Nanobody design against a TIGR02450 family Trp-rich protein

The target is a TIGR02450 family Trp-rich protein from Alteromonadales.

Target sequence: MTQKNVVNPKHLLHSKWTAQQVVKKQKHFIVVELIVDDDNVVQACDIEAVINQQRQRIDWRLLKDKTVWLPGWK

Starting nanobody, numbered sequentially along the chain: QVQLVESGGGLVQAGDSLRLSCAASGRASLLMVMAWFRQAPGKEREFVAAIDWLDGKPYYADSVRGRFTISKDNAKNTVNLRMNSLKSEDTAIYYCAASYWFTKNLYSLPEQYSYWGQGTQVTVSS

Here is the predicted structure of the unmutated complex.
């Protein structure tokens, strides 16, 4: 059984996240934008690395994967 | 994990058209970008086309713009490459690539992509 983070898309914007595996010194991230469909259902989000402000777009459901993400800045 | 399987390669004549397909399986519904790269003998792997999985925006290498069309089928987690007006220099192994994350200015770089298929051969004879 894979353990998952509880992620509520209504509280996703500006949420803080820690990568379990640090790549290019990017450990801490913040959600800076939500991408919604025509029905205002969240499809994706942009996460921004705190260290260099690099942004990447992911499906928000990837934040549920506890092997990759921890909620908060740890 | 995502597995990518290419199909549709073959031997064709210059000027012909060909359609490649790449089916993604596993945890494929969360992919953000899929792309095609190619590698001819003795050359480096080069970018061909990519498609943003969310909005459907395509990106093309200059060498194929106007001749190749990338498209997606969300229901089947499949990307297609329609190749028109094929030239001998299009001869290569074509690789499908994909990633769960997408940084738009990196669409042409192999480092953008986490998953790769085994490739399908396209041969264009004169």
């Amino acid at each position: 059984m894979t353990q998952k983070n509880v992620v509520n898309p209504k509280h996703l914007l500006h949420s803080k996240w820690t990568a379990q595996q640090v790549v290019k010194k990017q450990k801490h991230f913040i959600v800076v934008e939500l991408i919604v469909d025509d029905d205002n259902v969240v499809q994706a989000c942009d996460i921004e690395a705190v260290i260099n402000q690099q942004r990447q777009r992911i499906d928000w459901r990837l934040l549920k994967d506890k092997t990759v993400w921890l909620p908060g800045w740890k | 994990q995502v597995q990518l399987v290419e199909s549709g390669g073959g031997l064709v004549q210059a000027g012909d058209s060909l359609r490649l397909s790449c089916a993604a399986s596993g945890r494929a519904s969360l992919l953000m970008v899929m792309a095609w790269f190619r590698q001819a003998p003795g050359k480096e792997r080069e970018f061909v086309a990519a498609i943003d999985w969310l909005d459907g925006k395509p990106y093309y290498a200059d060498s194929v713009r106007g001749r190749f069309t990338i498209s997606k089928d969300n229901a089947k987690n499949t990307v297609n490459l329609r190749m028109n007006s094929l030239k001998s220099e299009d001869t290569a192994i074509y690789y499908c690539a994909a990633s769960y994350w997408f940084t738009k200015n990196l669409y042409s770089l192999p480092e953008q992509y986490s998953y790769w298929g085994q490739g399908t051969q396209v041969t264009v004879s004169s």

Everything said here about structures and binding comes from computational prediction, not measurement.

Step 1. In the Tyr100Val + Thr103Tyr variant, predicted recognition of the target is far poorer. In the starting binder's CDR3 loop, Tyr100 rests against target Leu62, while Thr103 only grazes target Arg55 and Gln56. The variant has no reliable pose. Valine may be too short to reach the leucine, or tyrosine too bulky at 103. The starting design remains the running best.

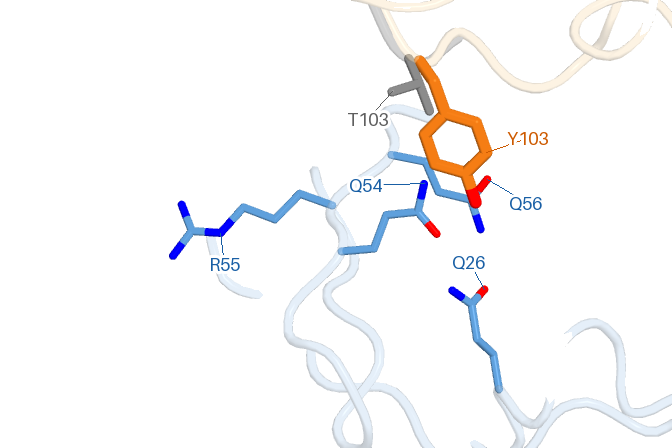
Thr103Tyr overlaid on the earlier pose, with the old side chain gray, the new one orange, and target Gln26, Gln54, Arg55 and Gln56 blue. Only one of the repeated predictions is pictured each time, with dashes for its possible hydrogen bonds; only those that persist from model to model count as bonds in the text.

Step 2. Ser29Asp + Trp101Phe makes predicted binding much stronger. Binder Trp101 in CDR3 lies against target Gln56, and Phe101 extends that contact to Ile58 and Leu62. The smaller ring plausibly fits better among these nonpolar side chains. In CDR1, Ser29 brushes target Asp59, and Asp29 also lightly meets the oppositely charged Arg61. Either edit could contribute, and both enter the running best.

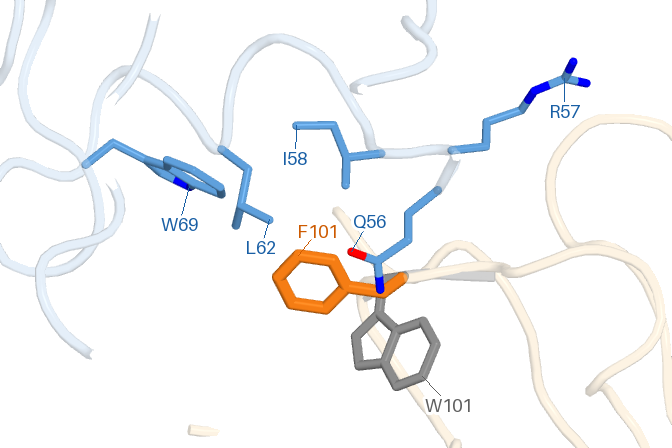
Trp101Phe with target Gln56, Arg57, Ile58, Leu62 and Trp69.

Step 3. Bottom line on Leu30Tyr + Phe102Tyr: poorer predicted binding. Binder Tyr30 in CDR1 contacts target Asp59, Arg61 and Leu62, just as leucine does. In CDR3, position 102 keeps its backbone-to-backbone hydrogen bond with target Arg57, a bond that needs no particular side chain. These contacts do not explain the decline, and both edits are dropped.

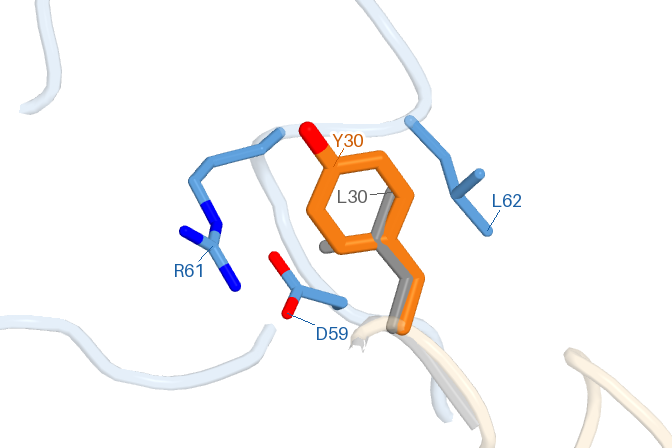
Leu30Tyr with target Asp59, Arg61 and Leu62.

Step 4. In the Arg27Asn + Leu30Arg variant, recognition is predicted to be far poorer. Binder Arg27 in CDR1 forms a salt bridge with target Asp65 in the starting design, though it only skims that residue in the running best. Asparagine removes its charge, while Arg30 would replace a nonpolar contact with a positive charge beside target Arg61. Either could explain why no dependable pose emerges, and neither is kept.

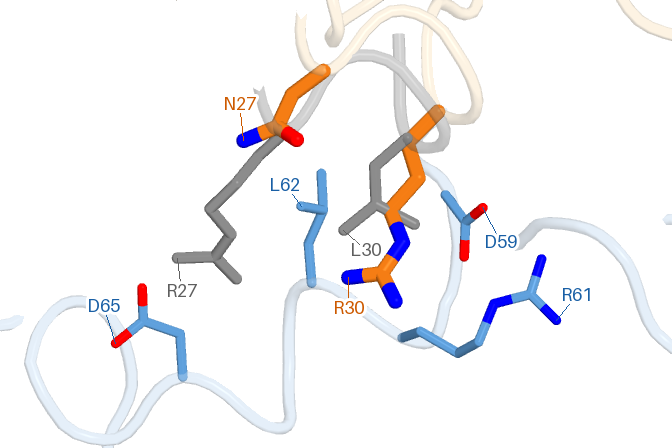
Arg27Asn + Leu30Arg with target Asp59, Arg61, Leu62 and Asp65.

Step 5. Asp29His + Phe101Ile makes modelled binding much weaker. The binder gives up the acid near target Arg61 and the ring against target Gln56, Ile58 and Leu62, and its placement becomes uncertain. Isoleucine is nonpolar but lacks a flat face, so shape may matter at 101, although His29 could also be responsible. The running best stands.

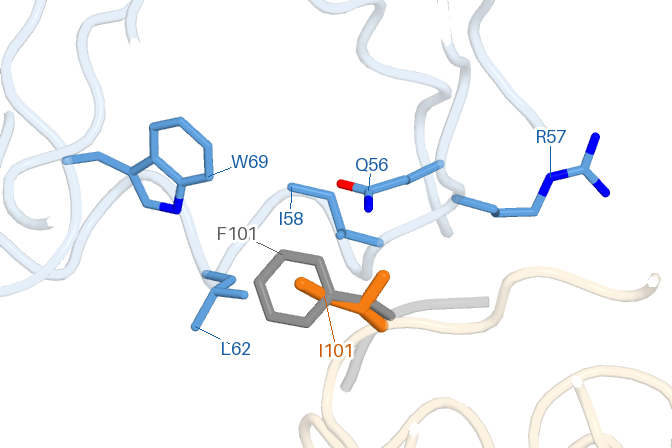
Phe101Ile with target Gln56, Arg57, Ile58, Leu62 and Trp69.

Step 6. Bottom line on Leu30Tyr alone: poorer computed binding. Binder Tyr30 still meets target Asp59 and Arg61 but here loses Leu62. That contact survives in step 3, so its loss cannot be the whole explanation. The large, rigid ring may simply fit less well than leucine, which stays.

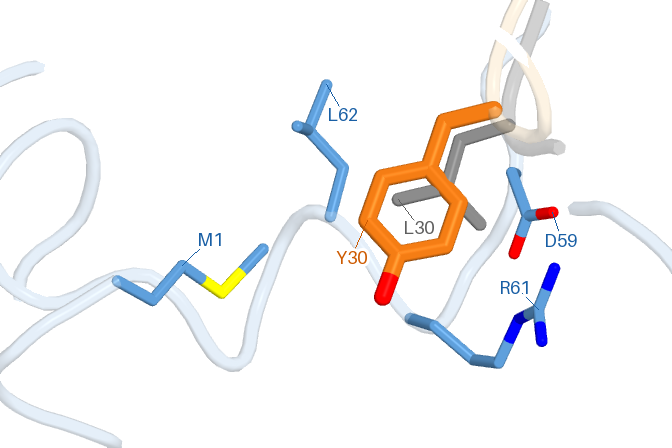
Leu30Tyr with target Met1, Asp59, Arg61 and Leu62.

Step 7. In the Asp29Leu + Met32Ser variant, predicted recognition is much poorer. Binder Met32 in CDR1 lies along target Arg57, Ile58 and Asp59, a stretch of strand that little serine probably cannot cover. Leu29 also removes the charge near target Arg61. With no trustworthy pose the effects cannot be separated, and the pair is discarded.

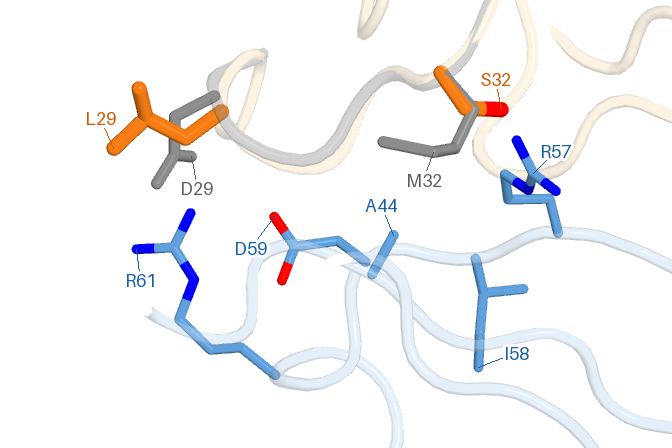
Asp29Leu + Met32Ser overlaid on the earlier pose, with target Ala44, Arg57, Ile58, Asp59 and Arg61.

Step 8. Met32Glu + Thr103Trp is predicted to make binding far weaker. Glutamate would put a negative charge where the binder's methionine meets target Ile58 and Asp59. Tryptophan adds considerable bulk where Thr103 only brushes target Gln54, Arg55 and Gln56. Charge repulsion or crowding could account for the lack of a settled pose, and neither edit is carried forward.

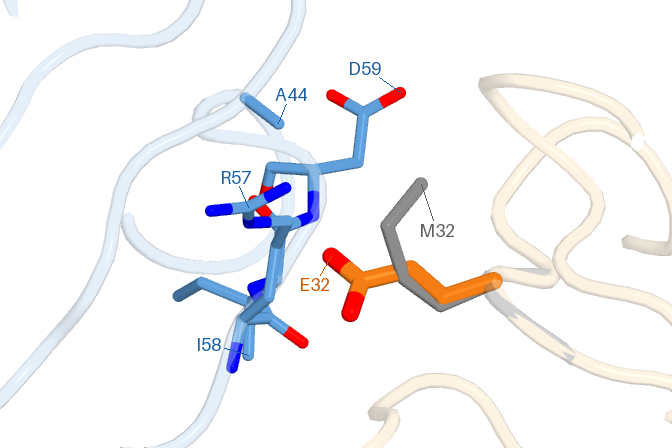
Met32Glu overlaid on the earlier pose, with target Ala44, Arg57, Ile58 and Asp59.

Step 9. Bottom line on Leu54Arg: much poorer predicted binding. Binder Leu54 in CDR2 nestles against target Ile35 and Gln43, and this edit alone leaves the complex without a reliable pose. A long, charged side chain is presumably a poor partner for the nonpolar isoleucine. Leu54 is retained.

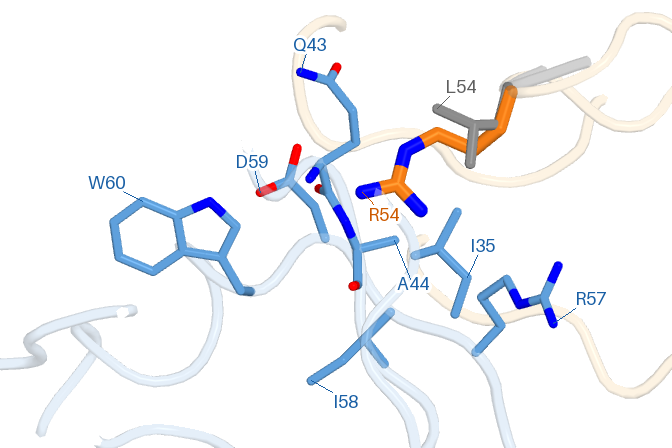
Leu54Arg overlaid on the earlier pose, with target Ile35, Gln43, Ala44 and Arg57 through Trp60.

Step 10. In the Tyr100Arg + Leu106Glu variant, modelled recognition is far poorer. Binder Arg100 still lies against target Leu62, and Glu106 in CDR3 grazes target Gln54 as leucine does. The contacts leave the drop unexplained, though two new charges on the loop may be costly to shield from water. The running best is unchanged.

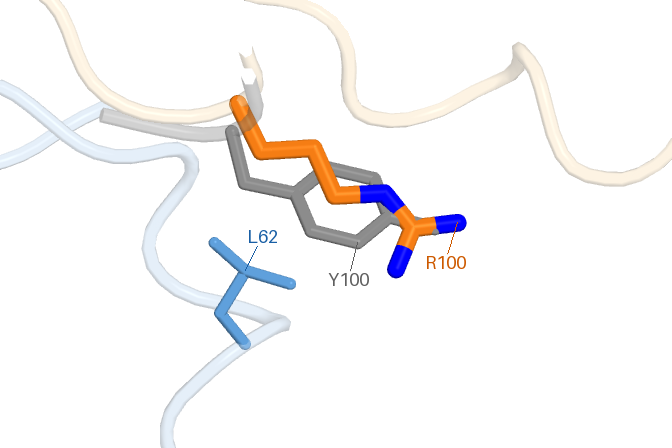
Tyr100Arg with target Leu62.

Step 11. Gln112Glu makes predicted binding stronger. Binder Gln112 in CDR3 hardly reaches Lys24 in a target loop, whereas Glu112 forms a salt bridge with it. Glutamate has nearly the shape of glutamine, so the added charge is the likely source of the gain. Binder Thr103 also acquires a hydrogen bond to target Gln56. The edit joins the running best.

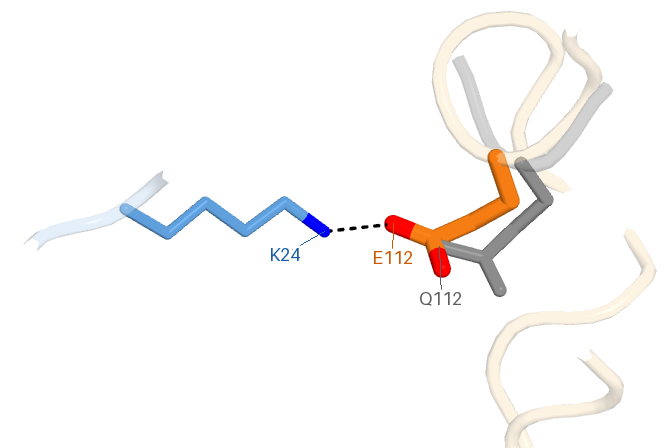
Gln112Glu with target Lys24.

Step 12. Bottom line on Leu30Tyr, now with Glu112 present: poorer predicted binding. Binder Tyr30 preserves the contacts with target Asp59, Arg61 and Leu62, so these again offer no explanation. Touching the same residues evidently need not mean fitting them equally well. Leu30 stays.

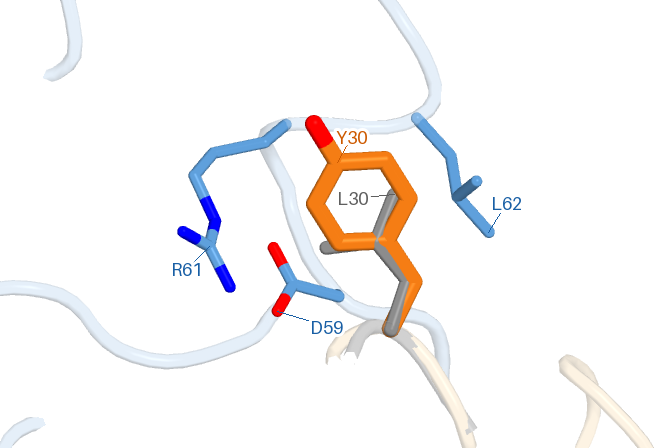
Leu30Tyr with target Asp59, Arg61 and Leu62.

Step 13. In the Phe101Tyr + Thr103Asn variant, predicted recognition is better. Binder Phe101 by now contacts target Trp69 as well as Gln56, Ile58 and Leu62, and Tyr101 keeps them all. Asn103 gives up threonine's hydrogen bond to target Gln56 and close contact with Gln54, and only skims Gln54 through Gln56. The contacts do not show where the gain arises, but the aromatic ring is preserved. Both edits enter the running best.

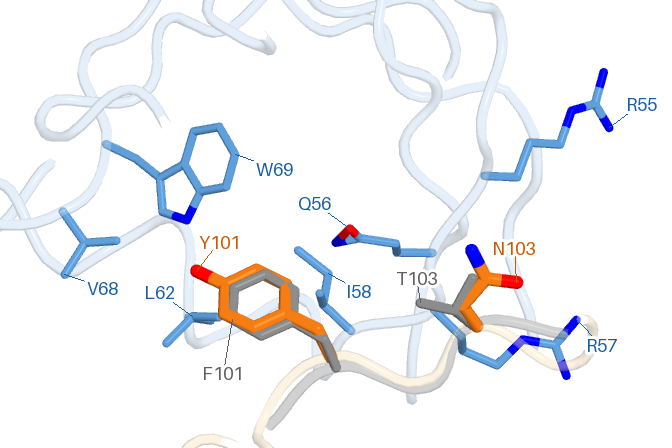
Phe101Tyr + Thr103Asn with target Arg55 through Ile58, Leu62, Val68 and Trp69.

Step 14. Leu30Met + Tyr101Thr makes computed binding much weaker. Binder Met30 keeps leucine's contacts, but Thr101 reaches only target Gln56 and Ile58, losing Leu62 and Trp69. A new salt bridge between binder Asp29 and target Arg61 does not compensate. The missing ring is the likelier cause, though methionine is not tested alone. Both edits are dropped.

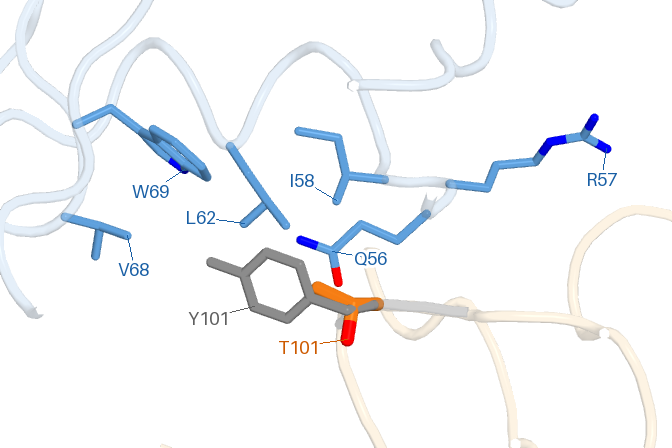
Tyr101Thr with target Gln56, Arg57, Ile58, Leu62, Val68 and Trp69.

Step 15. Bottom line on Tyr100Gly: far poorer predicted binding. Glycine removes the binder side chain that covers target Leu62, and no credible pose remains. It may also make CDR3 more flexible. This single edit shows that Tyr100 matters in the model, in keeping with steps 1 and 10, and tyrosine stays.

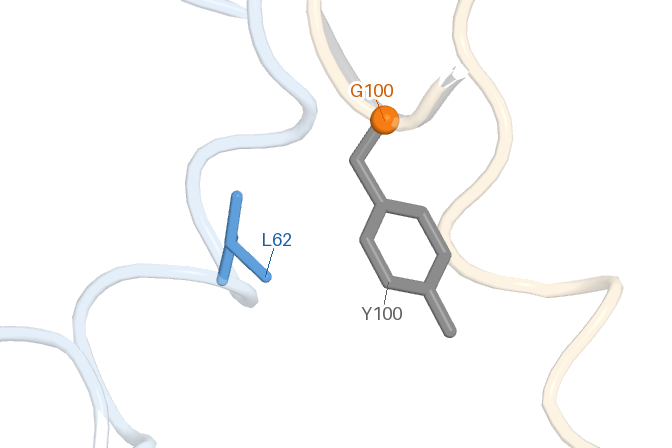
Tyr100Gly overlaid on the earlier pose, with target Leu62.

Step 16. In the Tyr101Ser + Leu106Ile variant, recognition is predicted to be much poorer. Binder Ser101 touches and hydrogen-bonds to target Gln56 but loses Ile58, Leu62 and Trp69, while Ile106 remains marginal at target Gln54. Binder Asn103 gains a hydrogen bond to the backbone of target Arg55, and binder Lys104 comes close to the like-charged target Arg57. The new hydrogen bonds apparently cannot replace the ring's nonpolar contacts. Neither edit is kept.

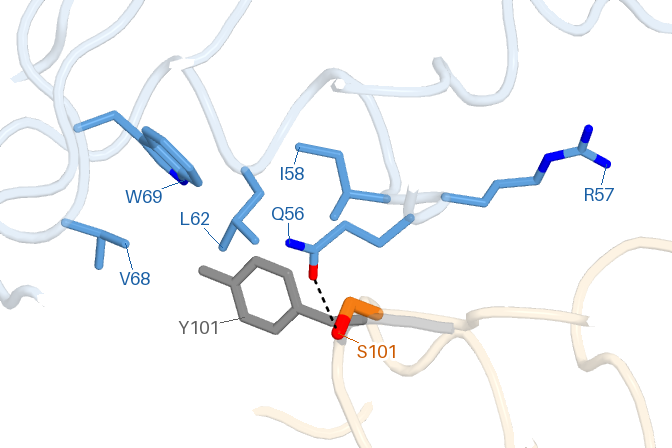
Tyr101Ser with target Gln56, Arg57, Ile58, Leu62, Val68 and Trp69.

Step 17. Leu30Glu + Leu54Glu makes modelled binding far weaker. Binder Leu30 lies against target Asp59, Arg61 and Leu62, and binder Leu54 against target Ile35. With acids at both sites, the pose cannot be placed with confidence. Burying charge against nonpolar surface is a plausible cause at either, and both leucines remain.

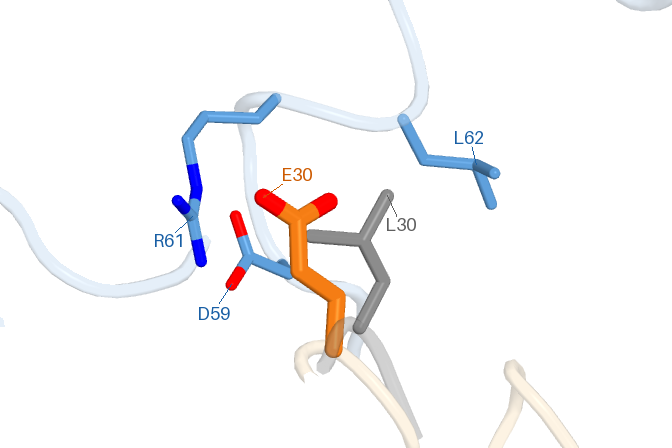
Leu30Glu overlaid on the earlier pose, with target Asp59, Arg61 and Leu62.

Step 18. Bottom line on Leu54Asp + Phe102Met: much poorer predicted binding. No reliable pose is found. Methionine could in principle keep the binder's backbone hydrogen bond to target Arg57, whereas aspartate is ill suited to target Ile35. Suspicion falls on Asp54, without clearing Met102, and the running best stands.

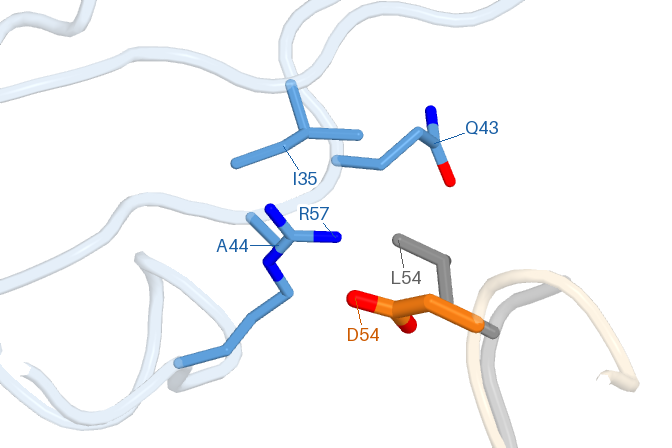
Leu54Asp overlaid on the earlier pose, with target Ile35, Gln43, Ala44 and Arg57.

Step 19. In the Leu54Asn variant, predicted recognition is far poorer. Asparagine is neutral and close to leucine in size, yet replacing the binder's contact with target Ile35 again leaves no dependable pose. Together with the arginine, glutamate and aspartate variants, this suggests that the site needs a nonpolar side chain, and that avoiding charge is not enough. Leu54 stays.

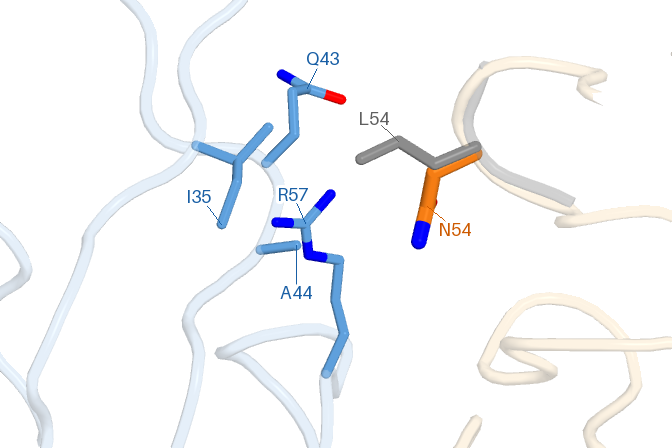
Leu54Asn overlaid on the earlier pose, with target Ile35, Gln43, Ala44 and Arg57.

The overall best is the design from step 13, which differs from the start by Ser29Asp + Trp101Tyr + Thr103Asn + Gln112Glu. Its modelled interface is confident, and it is predicted to bind far better than the starting nanobody.

Final sequence: QVQLVESGGGLVQAGDSLRLSCAASGRADLLMVMAWFRQAPGKEREFVAAIDWLDGKPYYADSVRGRFTISKDNAKNTVNLRMNSLKSEDTAIYYCAASYYFNKNLYSLPEEYSYWGQGTQVTVSS

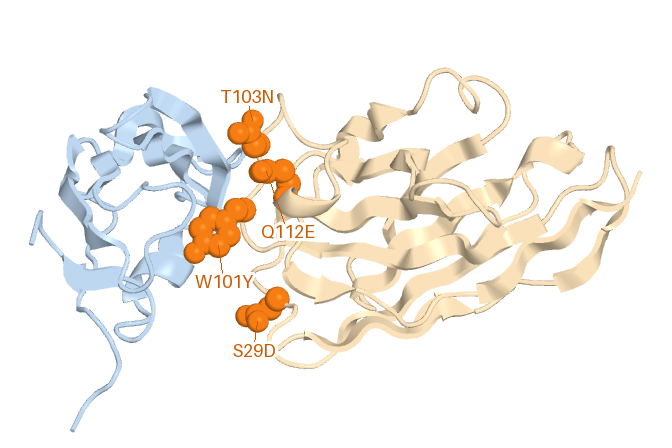
The whole final complex, with the target pale blue, the binder pale orange, and side chains that differ from the start as orange spheres.

Against this target, the predictions favor nonpolar and aromatic coverage of Ile58, Leu62 and Trp69, and of Ile35. On the binder, that means tyrosine or phenylalanine at 101, tyrosine at 100 against target Leu62, leucine at 30 against target Asp59, Arg61 and Leu62, and leucine at 54 against target Ile35. Binder Met32 covers target Arg57 through Asp59, while the backbone at binder 102 hydrogen-bonds to target Arg57. Charge is favored where it has a partner: binder Glu112 pairs with target Lys24, and binder Arg27 with target Asp65.

The predictions most clearly disfavor polar or charged residues at binder position 54, glycine at 100 and tyrosine at 30. On the less direct evidence of paired edits, they also argue against nonaromatic residues at 101, valine or arginine at 100, charges at 30, serine or glutamate at 32, and large rings at 103.